# Minibinder mutations against an NTF2 domain-containing protein

The target is an NTF2 domain-containing protein from Sordariomycetes.

Target sequence: MSLPSRETELKVSADAASNFADAYYDALNRRKPSGTLSNFYTTACSKYPSQPDISINGAVLQGGPDEYVALLDTQGPDVRYEVESLDAHVVNADFSLGCPDHLQKGDEKGAKCSVAAQVTGRVYYGKGRDAPVKTFNEVFVLVPNWDTFGKNPPRGARRWLVMSQNFRAL

Starting binder sequence: PRYRVRVYDDLADFLRRILRNFRHLSKDGDWDEDLKEFADFFLRFWRRFGDDDELLEVFRELLSER

Modelled complex:
Amino acid sequence: MSLPSRETELKVSADAASNFADAYYDALNRRKPSGTLSNFYTTACSKYPSQPDISINGAVLQGGPDEYVALLDTQGPDVRYEVESLDAHVVNADFSLGCPDHLQKGDEKGAKCSVAAQVTGRVYYGKGRDAPVKTFNEVFVLVPNWDTFGKNPPRGARRWLVMSQNFRAL
Amino acid sequence: PRYRVRVYDDLADFLRRILRNFRHLSKDGDWDEDLKEFADFFLRFWRRFGDDDELLEVFRELLSER
């Protein structure tokens, strides 16, 4: 058995999307030093040679995650994201891009897939009840972090990495 | 979590959900440009994965619906 069951795939997509989103938007909301956000992207794993595809309100960022971090830093300290719903789908249940040879055995746990996740929610631009609010929709394509499949993964390594991202807010 | 998680086993249903939300966020009735931008986004990632003509066919179908 080299591929997981359908039931395992569905559970994995839900878990991947929700665990990723919880950590990702928590990182955005903490407004901590911006360098930690890059850990959520494929550039944190040497097995992925290309920059992730990041689109923000119709603009494709040529500088990858670092450019997005710089853009986020211009928002000011009181911007807060609130997730309202999450949709998940396994895009490729047999995902092997960048996968080291020693990890290409069976996948009963369904960890070797790519997952598309849509997040819908609100962005609050400031504190207080009069702060501007926008509805946002964000779509991610999440891929495995191959560095987390060993016995001693790097400290702070994320299991799911953004390979593609599209953010829109009105 | 205080949000609902929905899981899809069908790509077309997933994309229809996304397009419904995308249409709601479309500015000034410029839906055709926003849809083209969204299609370009998904087709770029499809080429990276190269896995399934199903994605392209589903997307062509969705674009033809309006």
């Amino acid at each position: 058995m080299s591929l997981p069951s359908r039931e395992t795939e569905l559970k994995v997509s839900a878990d991947a999307a929700s665990n990723f989103a919880d950590a990702y938007y928590d990182a955005l909301n903490r407004r901590k030093p911006s360098g930690t956000l890059s850990n959520f992207y494929t550039t944190a794993c040497s097995k992925y040679p290309s920059q992730p595809d990041i689109s923000i309100n119709g603009a494709v960022l040529q500088g990858g995650p670092d450019e997005y971090v710089a853009l986020l830093d211009t928002q000011g300290p009181d911007v807060r994201y609130e997730v309202e719903s999450l949709d998940a789908h396994v895009v490729n249940a047999d995902f092997s891009l960048g996968c080291p040879d020693h990890l290409q055995k069976g996948d009963e746990k369904g960890a070797k897939c790519s997952v598309a996740a849509q997040v819908t929610g609100r962005v609050y631009y400031g504190k207080g009840r009069d702060a501007p609010v926008k509805t946002f929709n964000e779509v991610f394509v999440l891929v495995p972090n191959w560095d987390t499949f060993g016995k001693n993964p790097p400290r702070g390594a994320r299991r799911w990495l953004v390979m593609s991202q599209n953010f829109r807010a009105l | 979590p205080r949000y609902r998680v929905r899981v899809y086993d069908d790509l077309a249903d997933f994309l229809r959900r996304i397009l419904r939300n995308f249409r709601h966020l479309s500015k000034d009735g410029d839906w055709d440009e926003d849809l083209k931008e969204f299609a370009d986004f998904f087709l770029r990632f499809w080429r990276r994965f190269g896995d399934d003509d199903e994605l392209l066919e589903v997307f062509r179908e969705l674009l033809s619906e309006r």

All structures and binding effects described here are computed, not measured.

1. What does R4E/D9E do to binding? It leaves predicted binding about the same. Binder position 4 hydrogen-bonds to target L86 through its backbone, which survives the charge reversal. The longer E9 forms a salt bridge with target R6 and rests against L10, to no net benefit.

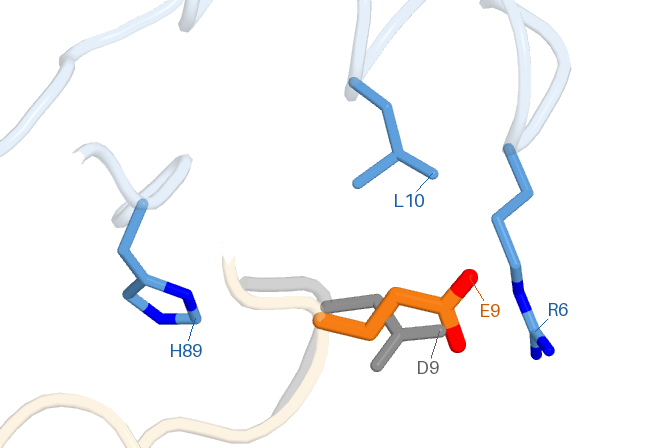
D9E near target R6, L10 and H89, with the old side chain gray, the new one orange and target residues blue. These views use one predicted model apiece and draw its polar contacts as dashes; the discussion ignores those that don't recur across predictions.

2. Is it true that R4I/V7I would favor binding over the parent sequence? No, predicted binding hardly changes. In the binder's strand, I4 adds contacts with target E84 and S85, while I7 meets target L10 and A14 as valine does. Binder R17 loses its salt bridge to target D87.

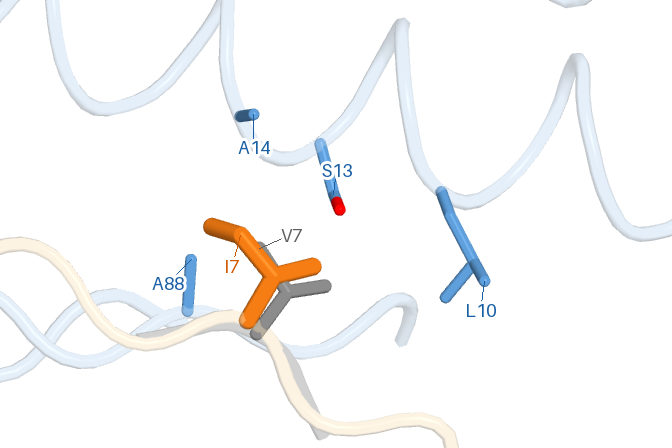
V7I beside target L10, S13, A14 and A88.

3. Is binding better after Y8G/L25M, or not? Not better; it is predicted to be similar. Binder G8 gives up tyrosine's side-chain contacts with target D87 but retains the backbone bonds to A88 and H89, which may matter more. M25, in the first helix, trades target T135 for F136, R168 and A169.

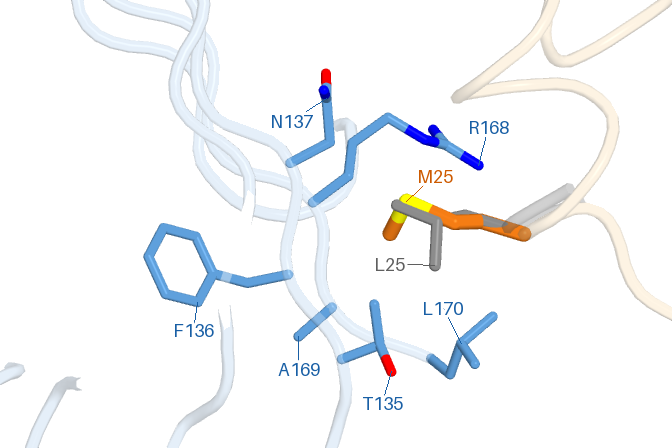
L25M among target T135, F136, N137, R168, A169 and L170.

4. What happens to binding in the V7A/F49V variant? It is predicted to rise, and this variant becomes the parent sequence. Binder A7 keeps target L10 but loses A14. In the second helix, V49 keeps target F95 and V141, leaves V143 and M163, and gains S114 contact and a backbone hydrogen bond to N92. Smaller side chains may let the binder seat more closely, though neither mutation is tested alone.

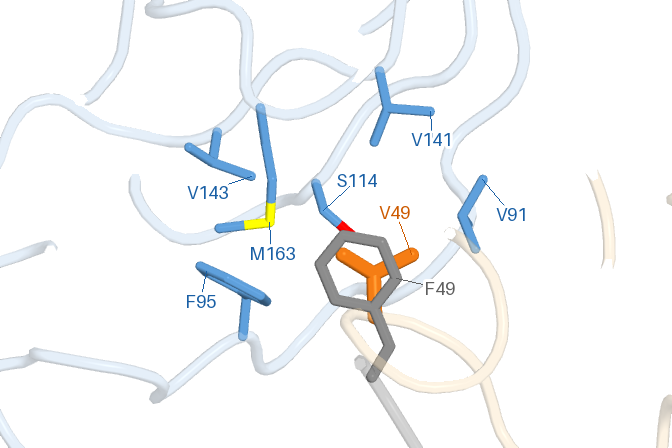
F49V near target F95, S114, V141, V143 and M163.

5. Which direction does binding move with R2Q/D9H? Nowhere much; the prediction stays flat. Binder R2 only grazes target V83, and Q2 has no lasting contact. H9, like aspartate, hydrogen-bonds to target R6 and touches L10, so this loop position seems not to need a negative charge.

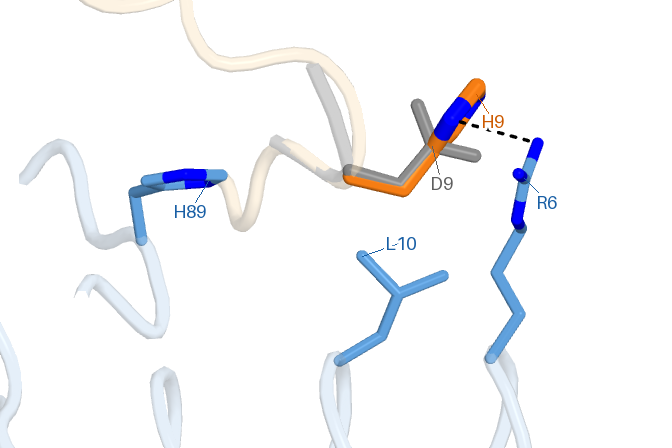
D9H beside target R6, L10 and H89.

6. How does L25I/E37D/F45H affect binding? It impairs predicted binding. Binder I25 keeps leucine's partners, and D37 preserves the salt bridge to target R168. H45 leaves target V141 for D53 and S164, hydrogen-bonding to D53. Swapping a hydrophobic contact for polar ones is a plausible cost, but the three mutations are not separated.

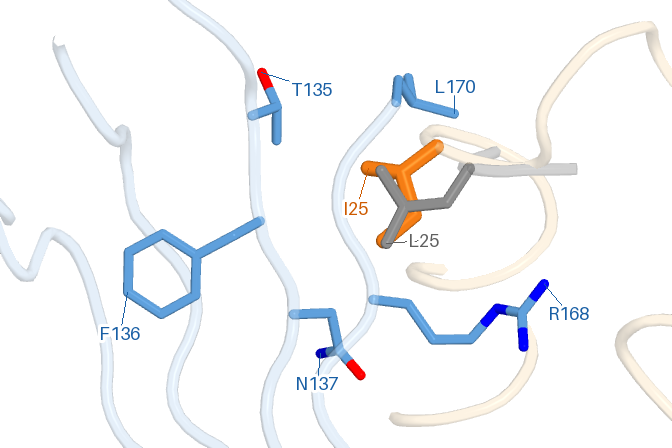
L25I among target T135, N137, R168 and L170.

7. True or false: would Y3K favor binding? False; predicted binding is essentially unaffected. Binder Y3 hydrogen-bonds to target D22 and lies across V83, E84 and L86. Lysine covers the same residues, adds S18 and forms a salt bridge with D22, apparently an even exchange.

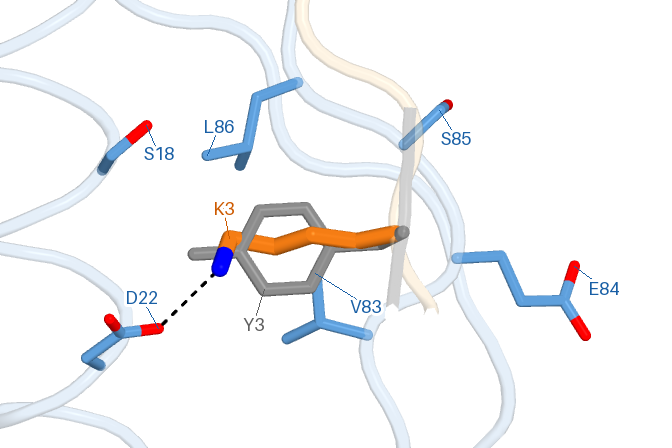
Y3K near target S18, D22, V83, E84 and L86.

8. Does D34V make binding better, or not? Better, by prediction, and V34 joins the parent sequence. Binder D34 forms a salt bridge with target R168, whereas valine simply rests against that arginine. The contacts alone do not explain the gain. Valine may be less costly to shield from water, and binder E37 already offers R168 a negative partner.

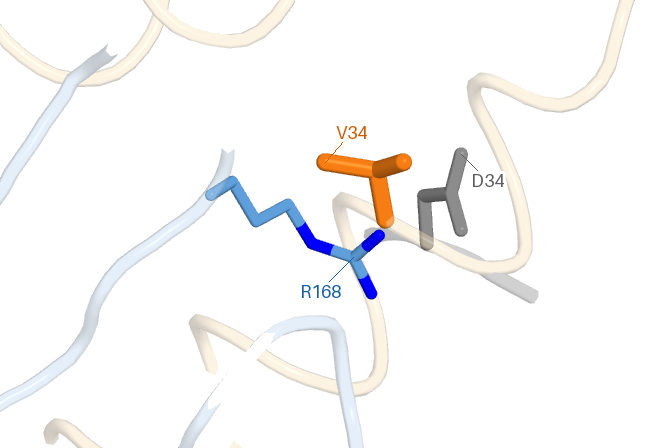
D34V next to target R168.

9. What becomes of binding with R4K/V34F/F38I? It is predicted to fall. Binder K4 keeps the backbone bonds to target E84 and L86, and F34 still touches R168. I38, like phenylalanine, hardly reaches the target, while binder E37 loses target G58. The two helix mutations may disturb how that helix sits, though the contacts show no clear cause.

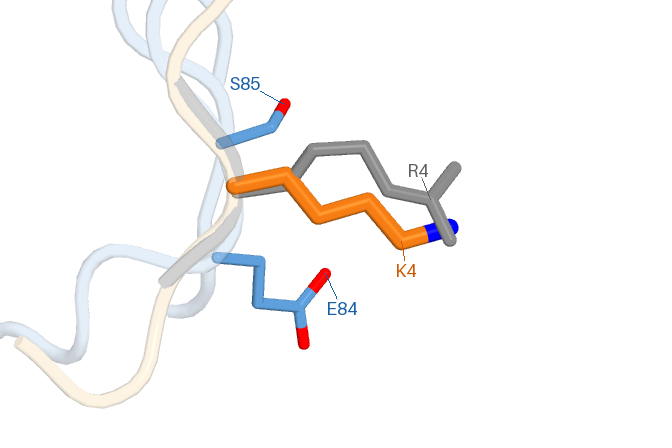
R4K beside target E84 and S85.

10. Which way does binding move with D9E alone? It stays about level in the prediction. Binder E9 keeps target L10 and lies against R6 in place of aspartate's backbone hydrogen bond. The extra methylene appears to offer little by itself.

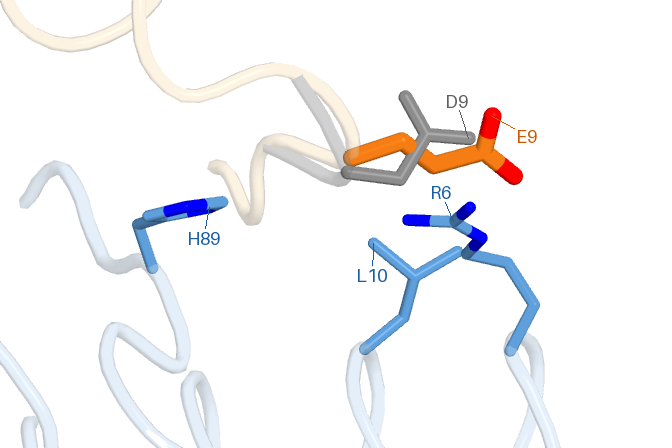
D9E near target R6, L10 and H89.

11. What does F41Y do to binding? It weakens predicted binding. Binder F41 lies over target V139, S164, Q165 and N166. Tyrosine adds hydrogen bonds to S164 and the Q165 backbone but loses V139, and binder E37 and R48 also lose contacts. Accommodating the hydroxyl probably shifts the ring away from a better hydrophobic fit.

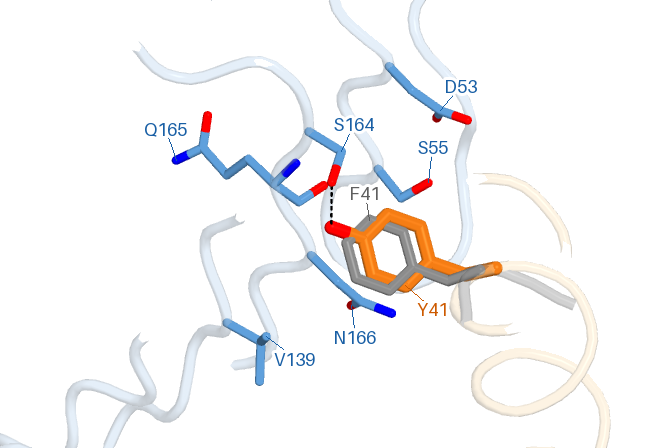
F41Y among target V139, S164, Q165 and N166.

12. Would R4K alone favor binding over the parent sequence? No, predicted binding is much the same. Binder K4 preserves the charge and the backbone pairing with target E84 and L86. This points toward V34F, F38I or both as the source of the decline in variant 9.

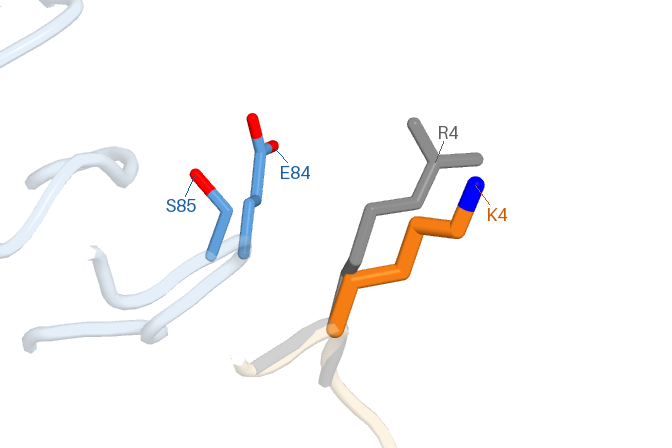
R4K alongside target E84 and S85.

13. Is binding better after F22Y? No, it is predicted to be about unchanged. Binder Y22 keeps the ring's contacts with target N137, V139 and R168 and adds hydrogen bonds to N166. The hydroxyl fits here without displacing V139, but its new bonds may only repay those it gives up with water.

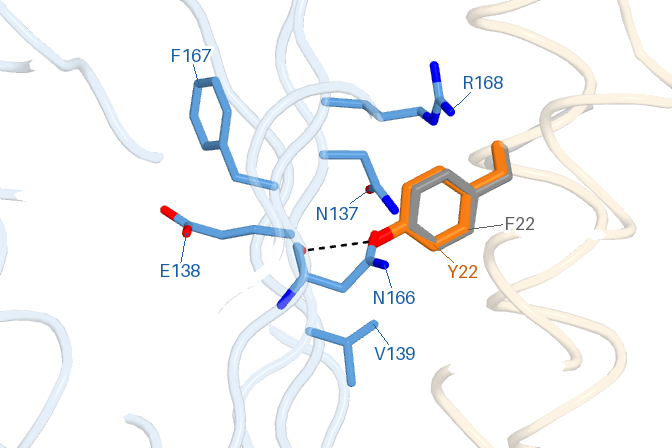
F22Y among target N137, V139, N166 and R168.

14. What happens to binding with Y3N/F38E/V49F? It is predicted to drop sharply. Binder N3 still hydrogen-bonds to target D22 but no longer covers V83, E84 and L86. E38 bonds to target N166, yet puts a charge where a ring may support the binder's core. F49 loses valine's contacts with target N92, F95, S114 and V141, only brushing M163. Any of these could contribute.

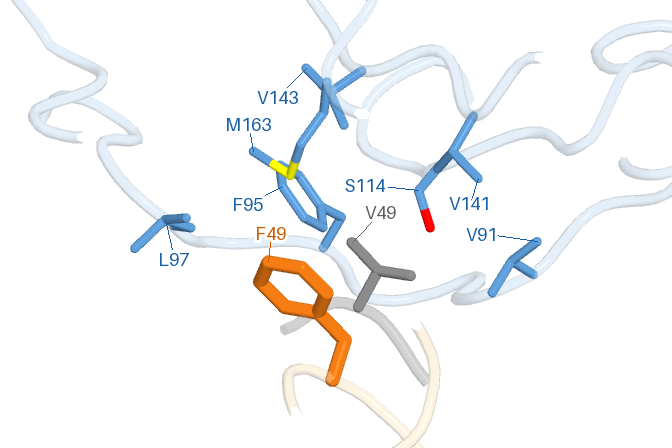
V49F near target F95, S114, V141 and M163.

15. In which direction does I18V/L25I move binding? Neither; the prediction holds roughly steady. Binder V18 still reaches target Q118 and V139, and I25 retains T135, N137, R168 and L170. These conservative changes appear to preserve the first helix's hydrophobic face.

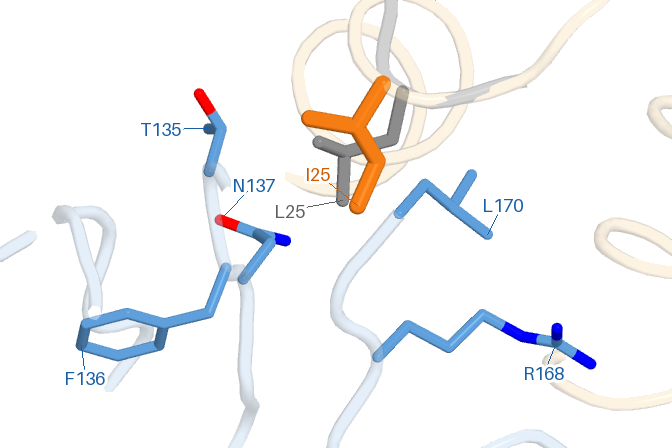
L25I beside target T135, N137, R168 and L170.

16. How does R4T/R44E affect binding? It lowers predicted binding. Binder T4 keeps the strand pairing. R44 forms a salt bridge with target D53 and a hydrogen bond to S55, and glutamate loses both, perhaps repelled by D53. Given the tolerance at position 4, R44E is the likelier cause, though it is not isolated.

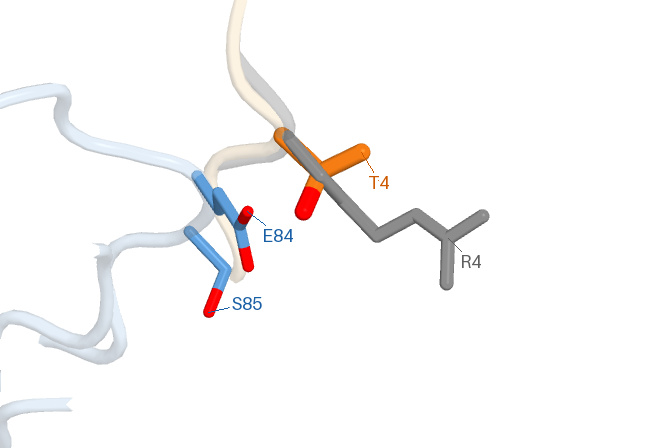
R4T near target E84 and S85.

17. Is it true that Y8W/I18G/L25M would favor binding? No, it is predicted to disfavor it. Binder W8 reproduces tyrosine's contacts, but G18 loses isoleucine's close fit with target Q118 and V139. M25 moves toward target T120, leaving N137, R168 and L170. Glycine may both open a gap and loosen the helix, though its share of the loss is uncertain.

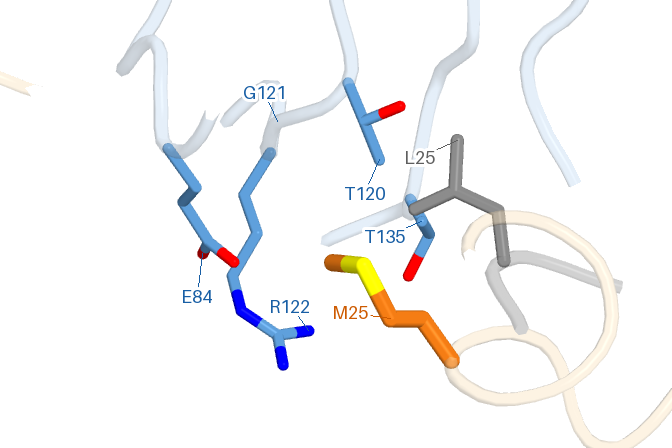
L25M near target E84, T120, R122 and T135, with the old binder laid onto the new pose.

18. Does binding improve after R4N/D10S/F22M, or not? It does not; the prediction is about the same. Binder N4 loses the backbone bonds to target E84 and L86, S10 stays marginal beside H89, and M22 gives up the ring's contacts with V139 and R168. Binder Y3 and V5 gain contacts, but why the losses are tolerated is unclear.

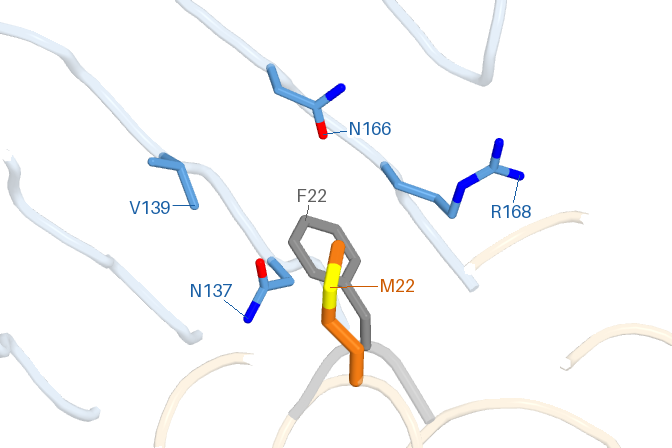
F22M near target N137, V139, N166 and R168.

19. What happens to binding in the V5L/D9E/L25I variant? It is predicted to rise, and all three mutations are kept. Binder L5 meets target A14 and L86 as valine does, E9 adds a backbone hydrogen bond to H89, and I25 keeps leucine's partners. Binder A7 regains target A14, while V49 loses F95. Earlier variants with D9E or L25I show no gain, so leucine may fill its space better, or the combination may matter.

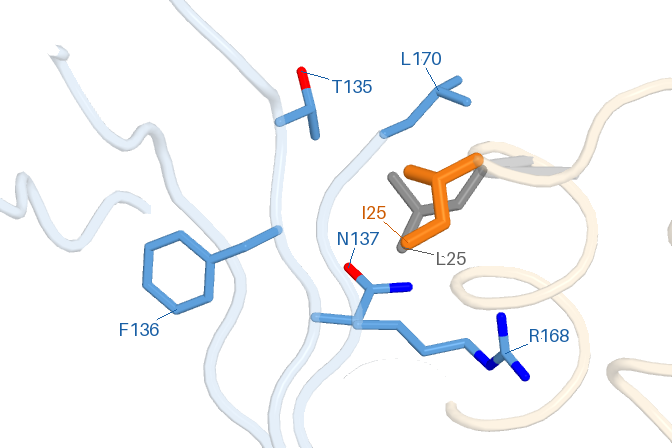
L25I against target T135, N137, R168 and L170.

The best design overall is variant 19, carrying V5L/V7A/D9E/L25I/D34V/F49V. It is predicted to bind far better than the starting binder, with a confidently modelled interface.

Final binder sequence: PRYRLRAYEDLADFLRRILRNFRHISKDGDWDEVLKEFADFFLRFWRRVGDDDELLEVFRELLSER

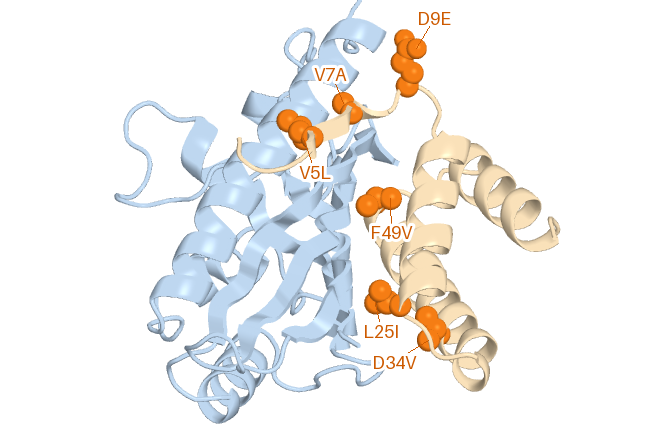
The final complex, with the target pale blue, the binder pale orange and side chains that differ from the start as orange spheres.

What does this target want from a binder? The predictions favor a strand paired with target E84, L86 and A88, with considerable side-chain freedom at binder positions 4 and 8. The best design places leucine at 5 and alanine at 7 against target A14. At binder position 3, tyrosine or lysine can both reach target D22 and cover V83 and L86.

Along the binder's helices, the predictions favor isoleucine or valine at 18, an aliphatic residue at 25, and phenylalanine at 41 and 45, over target V139 and V141. Valine is preferred to aspartate at 34, and valine at 49 features in the better designs. Binder E37 and R44 complement target R168 and D53.

The predictions argue against tyrosine at binder position 41. Less certainly, because they come with other mutations, they also discourage glycine at 18, glutamate at 44, histidine at 45, large rings at 34 or 49, and replacing F38. Extra hydrogen bonds or salt bridges do not by themselves promise better predicted binding.